A lone tryptophan sits on a helical face of this target, a TolC family protein from Francisella tularensis. Around it, phenylalanine, alanine and leucine mix with polar and charged side chains. The binder is a nanobody, and all of its structures and binding outcomes here are computed, not measured.

Target sequence: IYAKDEQTIITDTITAYFELLRAEQALKFQFANEAWNKKLYLTQKYQYNSGMVSYADFKTTAAQYRQAIADRVNAQRNFINAK

Starting nanobody: QVQLVESGGGLVQAGDSLRLSCAASGRTSSDYLMGWFRQALGKEREFVAVISWSDGYTYYTDSVKGRFTISRDNAKNTVYLQMNSLKPEDTAVYYCARLKLSYSGKFNSESSYHYWGQGTQVTVSS

In silico complex, binder last:
């Protein structure tokens, strides 16, 4: 239709811009969080193989790393969708 | 046992700078994250910045990027928060914290941190 109201178009554009900024910041955080959890996982894997941490502690750290990967993947999808 | 002691808080005017310190005792040589959180009156405690002990990686919440700088001095076992261009909305109690080795994958969540300092008040007047 000829007239989507100019005010509505401006409002939608501003809203979309802020959603993109929010998604970008979330993605940057999730990359940083994944990198930290990967480092912790690799350290504890070595310590577990050397008998220095329990299986339960190592598996908890491994699960946290897997969750961090999933969270980053989700944030990446959200960022792509906000573009 | 790790103890964290903050210092450097005070009353300043908007636009001023302030440097917070967090002295740690009992630190292990393991790779840890050290963070700063803040809590304004009537609000939840919020993440400000984090630094990785071993490689110096840093991350900041958006509202402080470009104004705050987190750093560390290995010889003194101390983490710093340099706060420039302070605004009234930066008024809060600032806490230093150390990430639990075996818990949580999100370094911007306070539940991830095992050791906390007592806090230092920063007040920024307009």
């Amino acid at each position: 239709i000829y007239a989507k109201d100019e005010q509505t178009i401006i409002t939608d554009t501003i809203t979309a811009y802020f959603e993109l900024l929010r998604a970008e910041q979330a993605l940057k955080f999730q990359f940083a969080n994944e990198a930290w959890n990967k480092k912790l996982y690799l350290t504890q894997k070595y310590q577990y193989n050397s008998g220095m941490v329990s299986y339960a502690d190592f598996k908890t750290t491994a699960a946290q790393y897997r969750q961090a990967i999933a969270d980053r993947v989700n944030a990446q999808r959200n960022f792509i969708n906000a573009k | 046992q790790v103890q964290l002691v903050e210092s450097g808080g005070g009353l300043v005017q908007a636009g001023d700078s302030l440097r917070l310190s967090c002295a740690a005792s009992g630190r292990t040589s393991s790779d840890y994250l050290m963070g700063w959180f803040r809590q304004a009156l009537g609000k939840e405690r919020e993440f400000v910045a984090v630094i990785s002990w071993s490689d110096g990686y840093t991350y900041y919440t958006d509202s402080v990027k470009g104004r705050f700088t987190i750093s560390r001095d290995n010889a003194k076992n101390t983490v710093y928060l340099q706060m420039n261009s302070l605004k009234p909305e930066d008024t809060a109690v600032y806490y230093c914290a150390r990430l639990k080795l075996s818990y949580s994958g999100k370094f911007n969540s306070e539940s991830s941190y095992h050791y906390w300092g007592q806090g230092t008040q920063v007040t920024v007047s307009s």

Numbering runs sequentially along each chain, with no antibody scheme. Each trial is compared with the reference, the best design so far.

## Trial 1: D55Y and F107L

In a word, the prediction for D55Y with F107L is worse. The binder gains a ring in CDR2 and loses one in CDR3. Neither the start nor the variant has a reliable placement on the target, so contacts cannot explain the result.

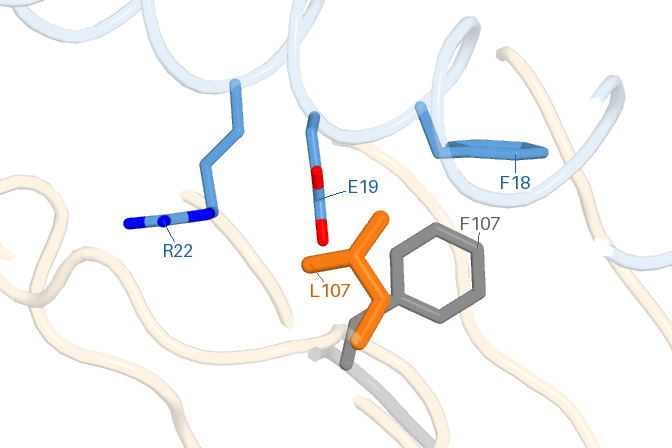
F107L near target Phe18, Glu19 and Arg22, with the old binder overlaid on the new pose (old side chain gray, new orange, target blue). Each close-up shows one of several predicted models, with close polar atoms joined by dashes; the text follows the consensus of the predictions, so the two can differ.

## Trial 2: Y59T

In the Y59T variant, predicted recognition of the target is poorer. Threonine keeps a hydroxyl in CDR2 but gives up the ring. Lost aromatic surface may matter, though both poses are too uncertain to tell.

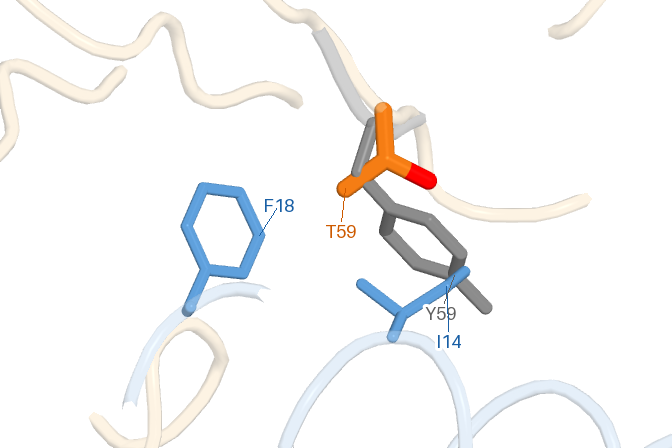
Y59T near target Ile14 and Phe18, with the old binder overlaid on the new pose.

## Trial 3: F107S

F107S is expected to impair binding. A large hydrophobic side chain in CDR3 becomes small and polar, again with no dependable contacts to interpret.

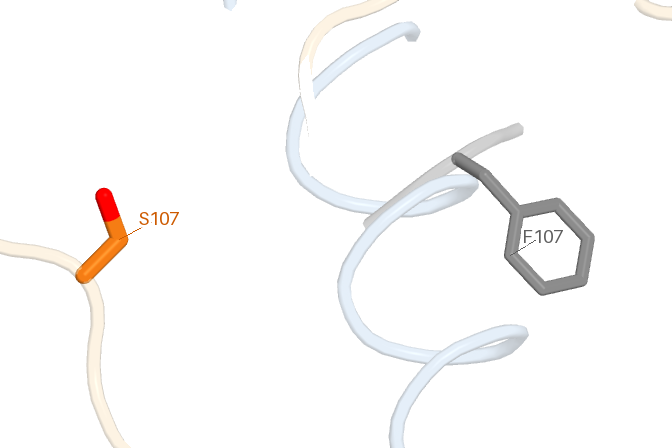
F107S, with the old binder overlaid on the new pose and no target residue nearby.

## Trial 4: G105D

Due to G105D, the modelled interaction is undermined. Aspartate adds charge and restricts the CDR3 backbone, but without a settled pose the cause stays open. The start remains the reference.

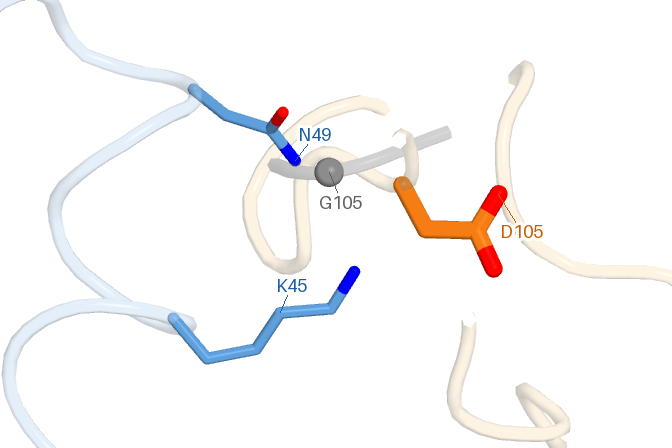
G105D near target Lys45 and Asn49, with the old binder overlaid on the new pose.

## Trial 5: Y32L and L101P

Y32L and L101P together make a tighter predicted binder than the reference. A credible pose appears, with the binder's Leu32, in CDR1, against target Trp36 and Leu40, a good hydrophobic match. Pro101 in CDR3 makes no consistent contact, but may help by stiffening its loop. Neither edit can take sole credit, and both carry forward.

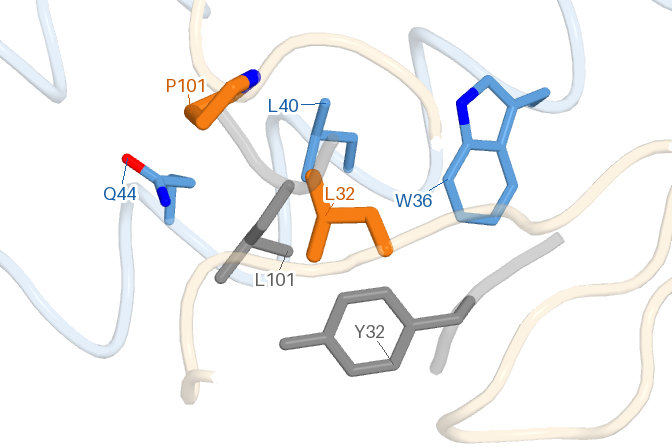
Y32L and L101P with target Trp36, Leu40 and Gln44.

## Trial 6: Y57R and Y59A

The computed binding call for Y57R with Y59A is a large loss. In the reference's CDR2, Tyr57 rests on target Trp36 and hydrogen-bonds to the backbone of target Ala32, while Tyr59 covers target Phe29 and Ala32. The variant has no clear pose, plausibly because a charge and a methyl group are poor substitutes for rings on this greasy patch.

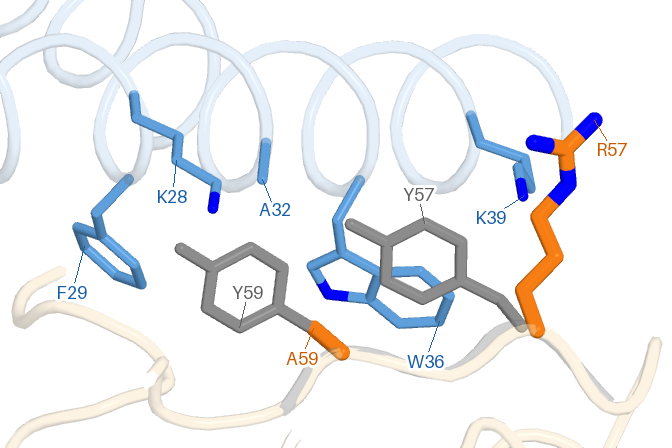
Y57R and Y59A overlaid on the earlier pose, near target Phe29, Ala32 and Trp36.

## Trial 7: L33I

Summed up briefly, the prediction for L33I is far worse. The binder's Leu33, in CDR1, lies against target Trp36, and with isoleucine the pose becomes uncertain. The two are equal in size, so branching closer to the backbone may spoil the fit.

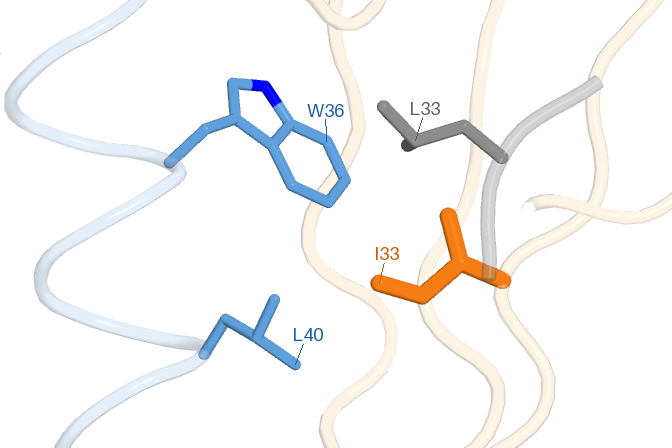
L33I beside target Trp36 and Leu40.

## Trial 8: L32Y and L99E

With L32Y and L99E, modelled recognition is much poorer. Tyrosine replaces the leucine that met target Trp36 and Leu40, while a charge replaces CDR3's Leu99, which had no stable contact. Either the bulk or the charge could explain why the pose is no longer reliable.

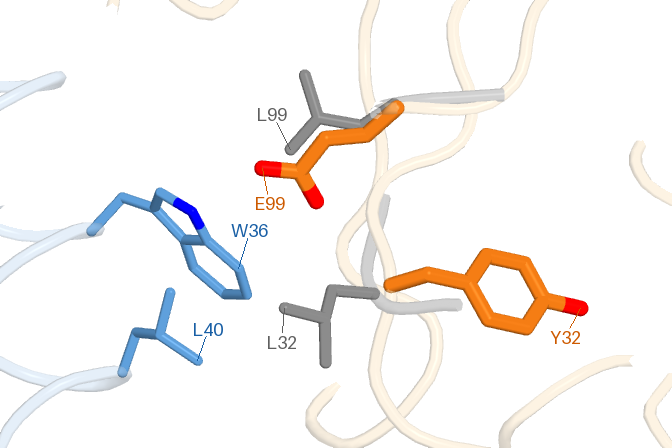
L32Y and L99E overlaid on the earlier pose, near target Trp36 and Leu40.

## Trial 9: Y57F

Y57F is predicted to improve binding. The binder's ring stays against target Trp36, while the hydrogen bond to the backbone of target Ala32 disappears. This suggests the ring is the useful part, although the contacts do not show why losing the hydroxyl helps. The edit joins the reference.

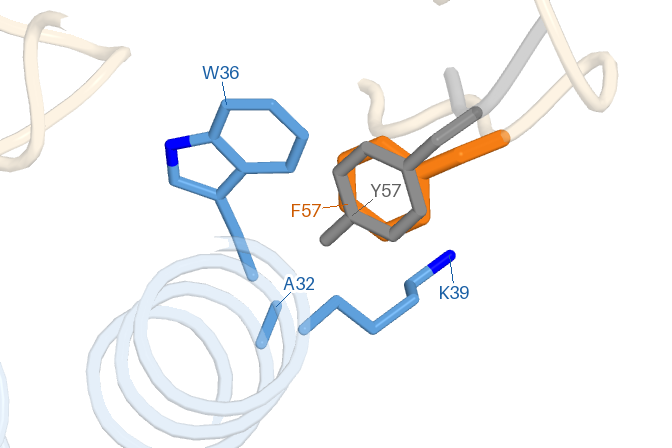
Y57F with target Ala32, Trp36 and Lys39.

## Trial 10: L33V and S102G

With L33V and S102G, the computed interaction is severely undermined, and no firm pose remains. Valine may fail to reach target Trp36 as leucine did, and it shares isoleucine's early branch. CDR3's Ser102 had no lasting contact, but glycine could loosen the loop.

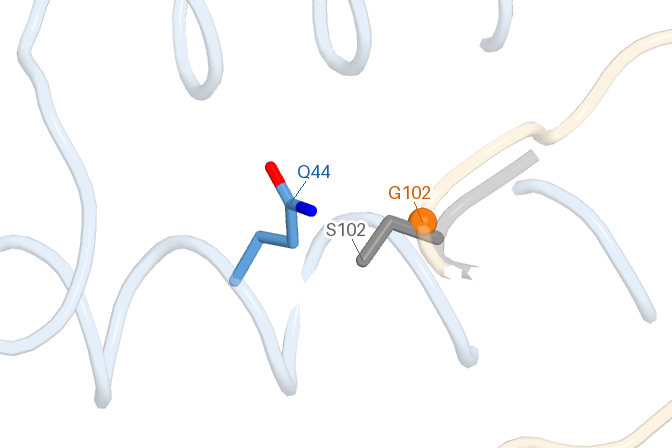
S102G near target Gln44.

## Trial 11: Y59D and K106N

Y59D and K106N are expected to make a far looser binder. In the reference, Tyr59 covers target Phe29 and Ala32 and hydrogen-bonds to the former's backbone, while CDR3's Lys106 also leans on target Phe29. Shorter polar side chains probably leave that ring exposed, and the pose becomes doubtful.

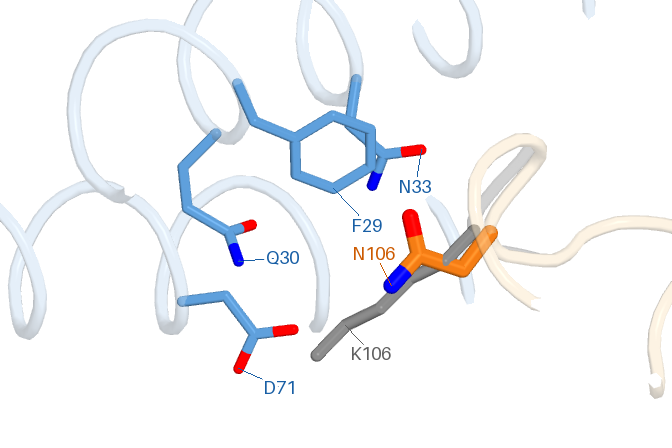
K106N overlaid on the earlier pose, near target Phe29, Gln30, Asn33 and Asp71.

## Trial 12: L32I and F107M

The predicted call for L32I with F107M is a heavy loss. The binder's Leu32 touches target Trp36, and its Phe107 spans target Phe29, Ala32, Asn33 and Trp36, with a backbone hydrogen bond to that asparagine. Both replacements are hydrophobic, yet the variant cannot be placed reliably, which suggests shape matters too.

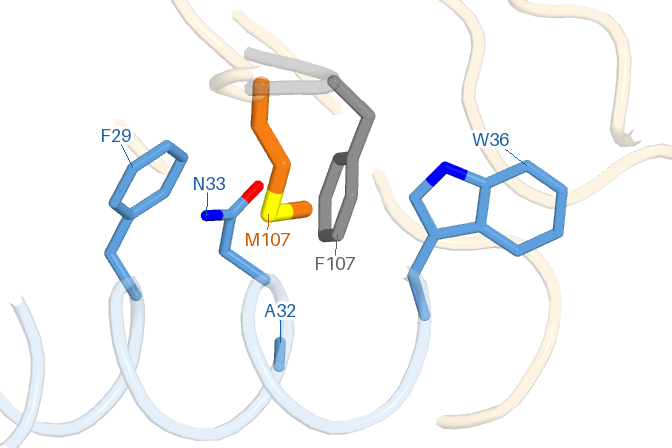
F107M among target Phe29, Ala32, Asn33 and Trp36.

## Trial 13: Y103L and G105H

In short, the prediction for Y103L with G105H is far better. The binder's Gly105 only grazed target Asn33. His105 now lies against target Gln64, Gln67 and Ala68, hydrogen-bonds to target Asp71, and uses its backbone to bond with target Asn33 and Asn37. A ring that can both pack and hydrogen-bond suits this polar patch.

The binder's Leu103 just brushes target Gln64, where tyrosine had no regular contact. Elsewhere, its Leu99 and Pro101 settle onto target Trp36 and Leu40, respectively. The contacts point toward histidine, but this trial does not separate the edits, and both are kept.

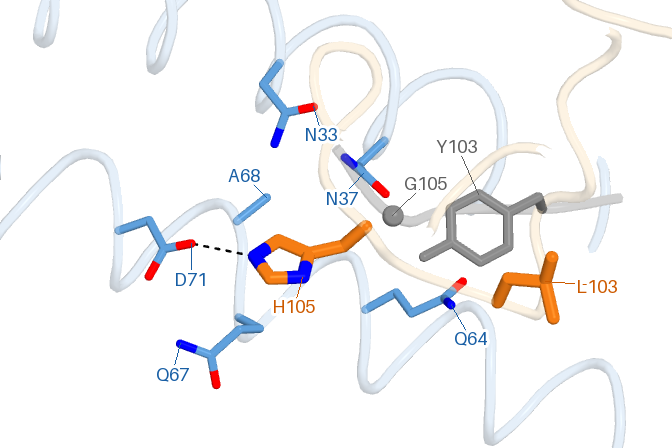
G105H and Y103L with target Asn33, Asn37, Gln64, Gln67, Ala68 and Asp71.

## Trial 14: Y59W and S104F

In the variant with Y59W and S104F, predicted recognition is much poorer. The binder's Tyr59 fitted against target Phe29 and Ala32, and CDR3's Ser104 skimmed target Gln64. Both edits add bulk, and either might be what unsettles the pose.

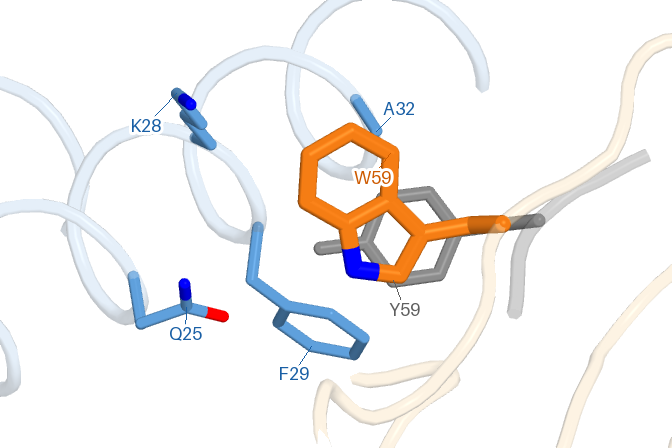
Y59W near target Gln25, Lys28, Phe29 and Ala32.

## Trial 15: S104T and H105D

S104T with H105D is expected to impair binding sharply, and the pose turns uncertain. Aspartate lacks histidine's ring and would bring a negative charge near target Asp71, a plausible source of repulsion. Threonine's extra methyl near target Gln64 may also contribute.

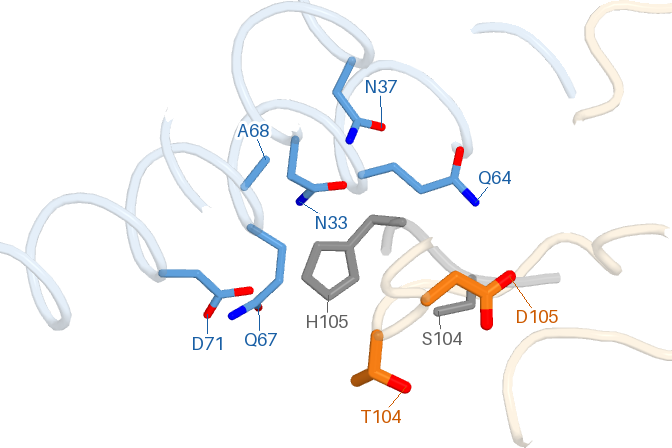
H105D and S104T with target Asn33, Asn37, Gln64 and Asp71.

## Trial 16: S104F and H105G

Due to S104F and H105G, the modelled interaction is greatly weakened. The binder's Phe104 rests on target Gln64, but Gly105 only grazes target Asn33, Asn37 and Gln64. Its Pro101 also leaves target Leu40, and its Phe107 loses the backbone bond to target Asn33. A new salt bridge from binder Lys106 to target Asp71 apparently cannot compensate.

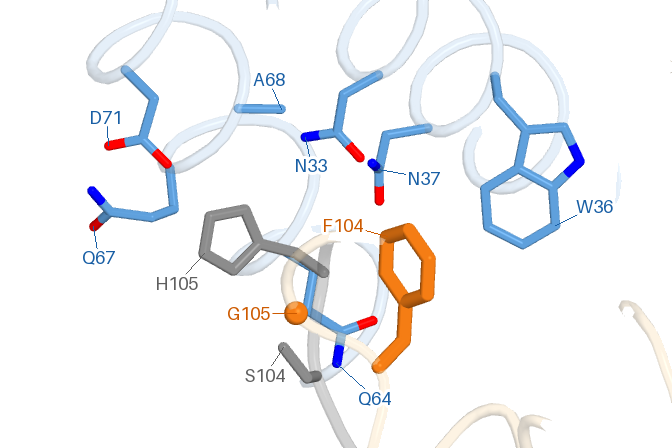
H105G and S104F with target Asn33, Asn37, Gln64 and Asp71.

## Trial 17: S104F

S104F alone makes a far looser predicted binder. Serine's light touch on target Gln64 gives way to an unresolved pose, even with the binder's histidine intact. The loop may be unable to hold a large ring in its reference shape, so this edit could account for some of the losses in trials 14 and 16.

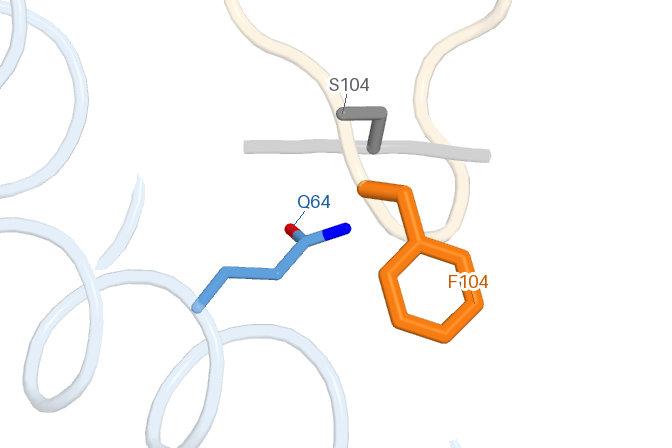
S104F beside target Gln64.

## Trial 18: Y59W and H114D

The computed call for Y59W with H114D is a large loss. The binder's Trp59 still covers target Phe29 and Ala32 and reaches target Lys28, but tyrosine's hydrogen bond is gone. CDR3 position 114 has no persistent contact before or after. On target Trp36, binder Leu32 gains contact as Leu99 loses it, and binder Lys106 forms a salt bridge with target Asp71. These mixed changes do not clearly explain so large a drop.

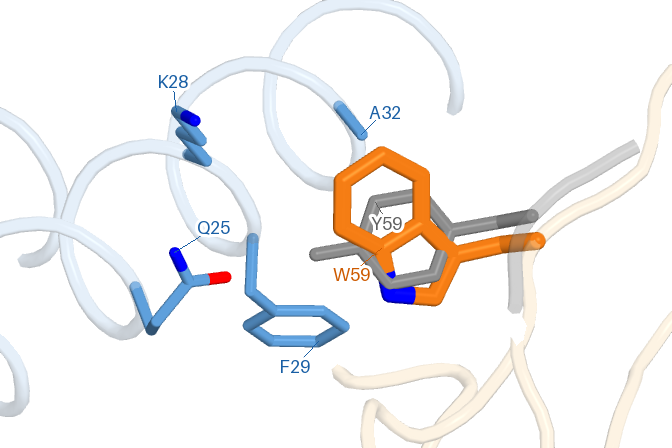
Y59W with target Gln25, Lys28, Phe29 and Ala32.

## Trial 19: Y59L and F107P

Put briefly, the prediction for Y59L with F107P is far worse. Both binder rings over target Phe29 and Ala32 are removed, and no convincing pose remains. Leucine also lacks tyrosine's hydroxyl, and proline has no backbone NH, which may cost the bond to target Asn33.

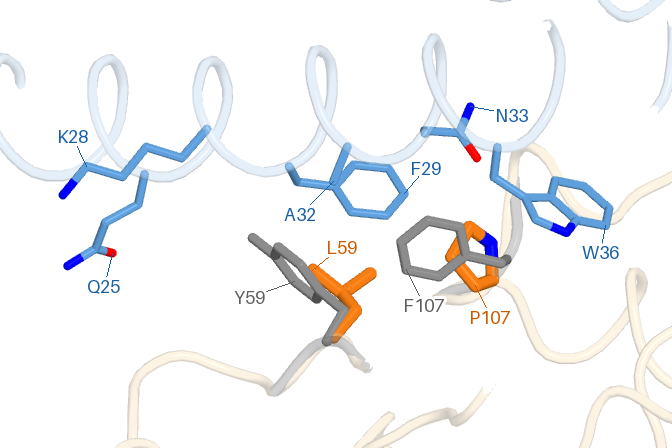
Y59L and F107P overlaid on the earlier pose, near target Phe29, Ala32, Asn33 and Trp36.

## What this target wants

The best design is the one from trial 13, carrying Y32L, Y57F, L101P, Y103L and G105H. It is predicted to bind far better than the start, with moderate confidence in its interface.

Final nanobody: QVQLVESGGGLVQAGDSLRLSCAASGRTSSDLLMGWFRQALGKEREFVAVISWSDGFTYYTDSVKGRFTISRDNAKNTVYLQMNSLKPEDTAVYYCARLKPSLSHKFNSESSYHYWGQGTQVTVSS

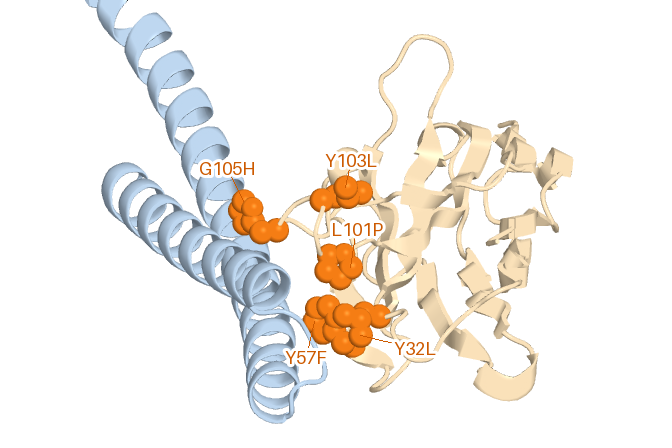
The final complex, with the target pale blue, the binder pale orange and side chains that differ from the start as orange spheres.

The predictions favor well-shaped hydrophobic cover along one target helix. The binder's Leu33 and Leu99 meet target Trp36, and its Pro101 meets target Leu40. Its Tyr59 and Phe107 lay rings over target Phe29 and Ala32, and its Asn108 adds contact with that phenylalanine. The binder's Leu32 and Phe57 arrive in favorable trials, though neither is among the final model's main contacts.

On the polar patches, the predictions favor matching partners. The binder's His105 links target Asn33 and Asn37 with the stretch from Gln64 to Asp71. At the edges, binder Asp55 forms a salt bridge with target Lys39, and framework Asp62 hydrogen-bonds to target Gln25.

The clearest things to avoid are isoleucine at binder position 33 and phenylalanine at 104, each predicted to be very costly alone. Every variant replacing the binder's Tyr59, His105 or Phe107 also fares worse, though mostly alongside another edit, so the predictions favor keeping all three.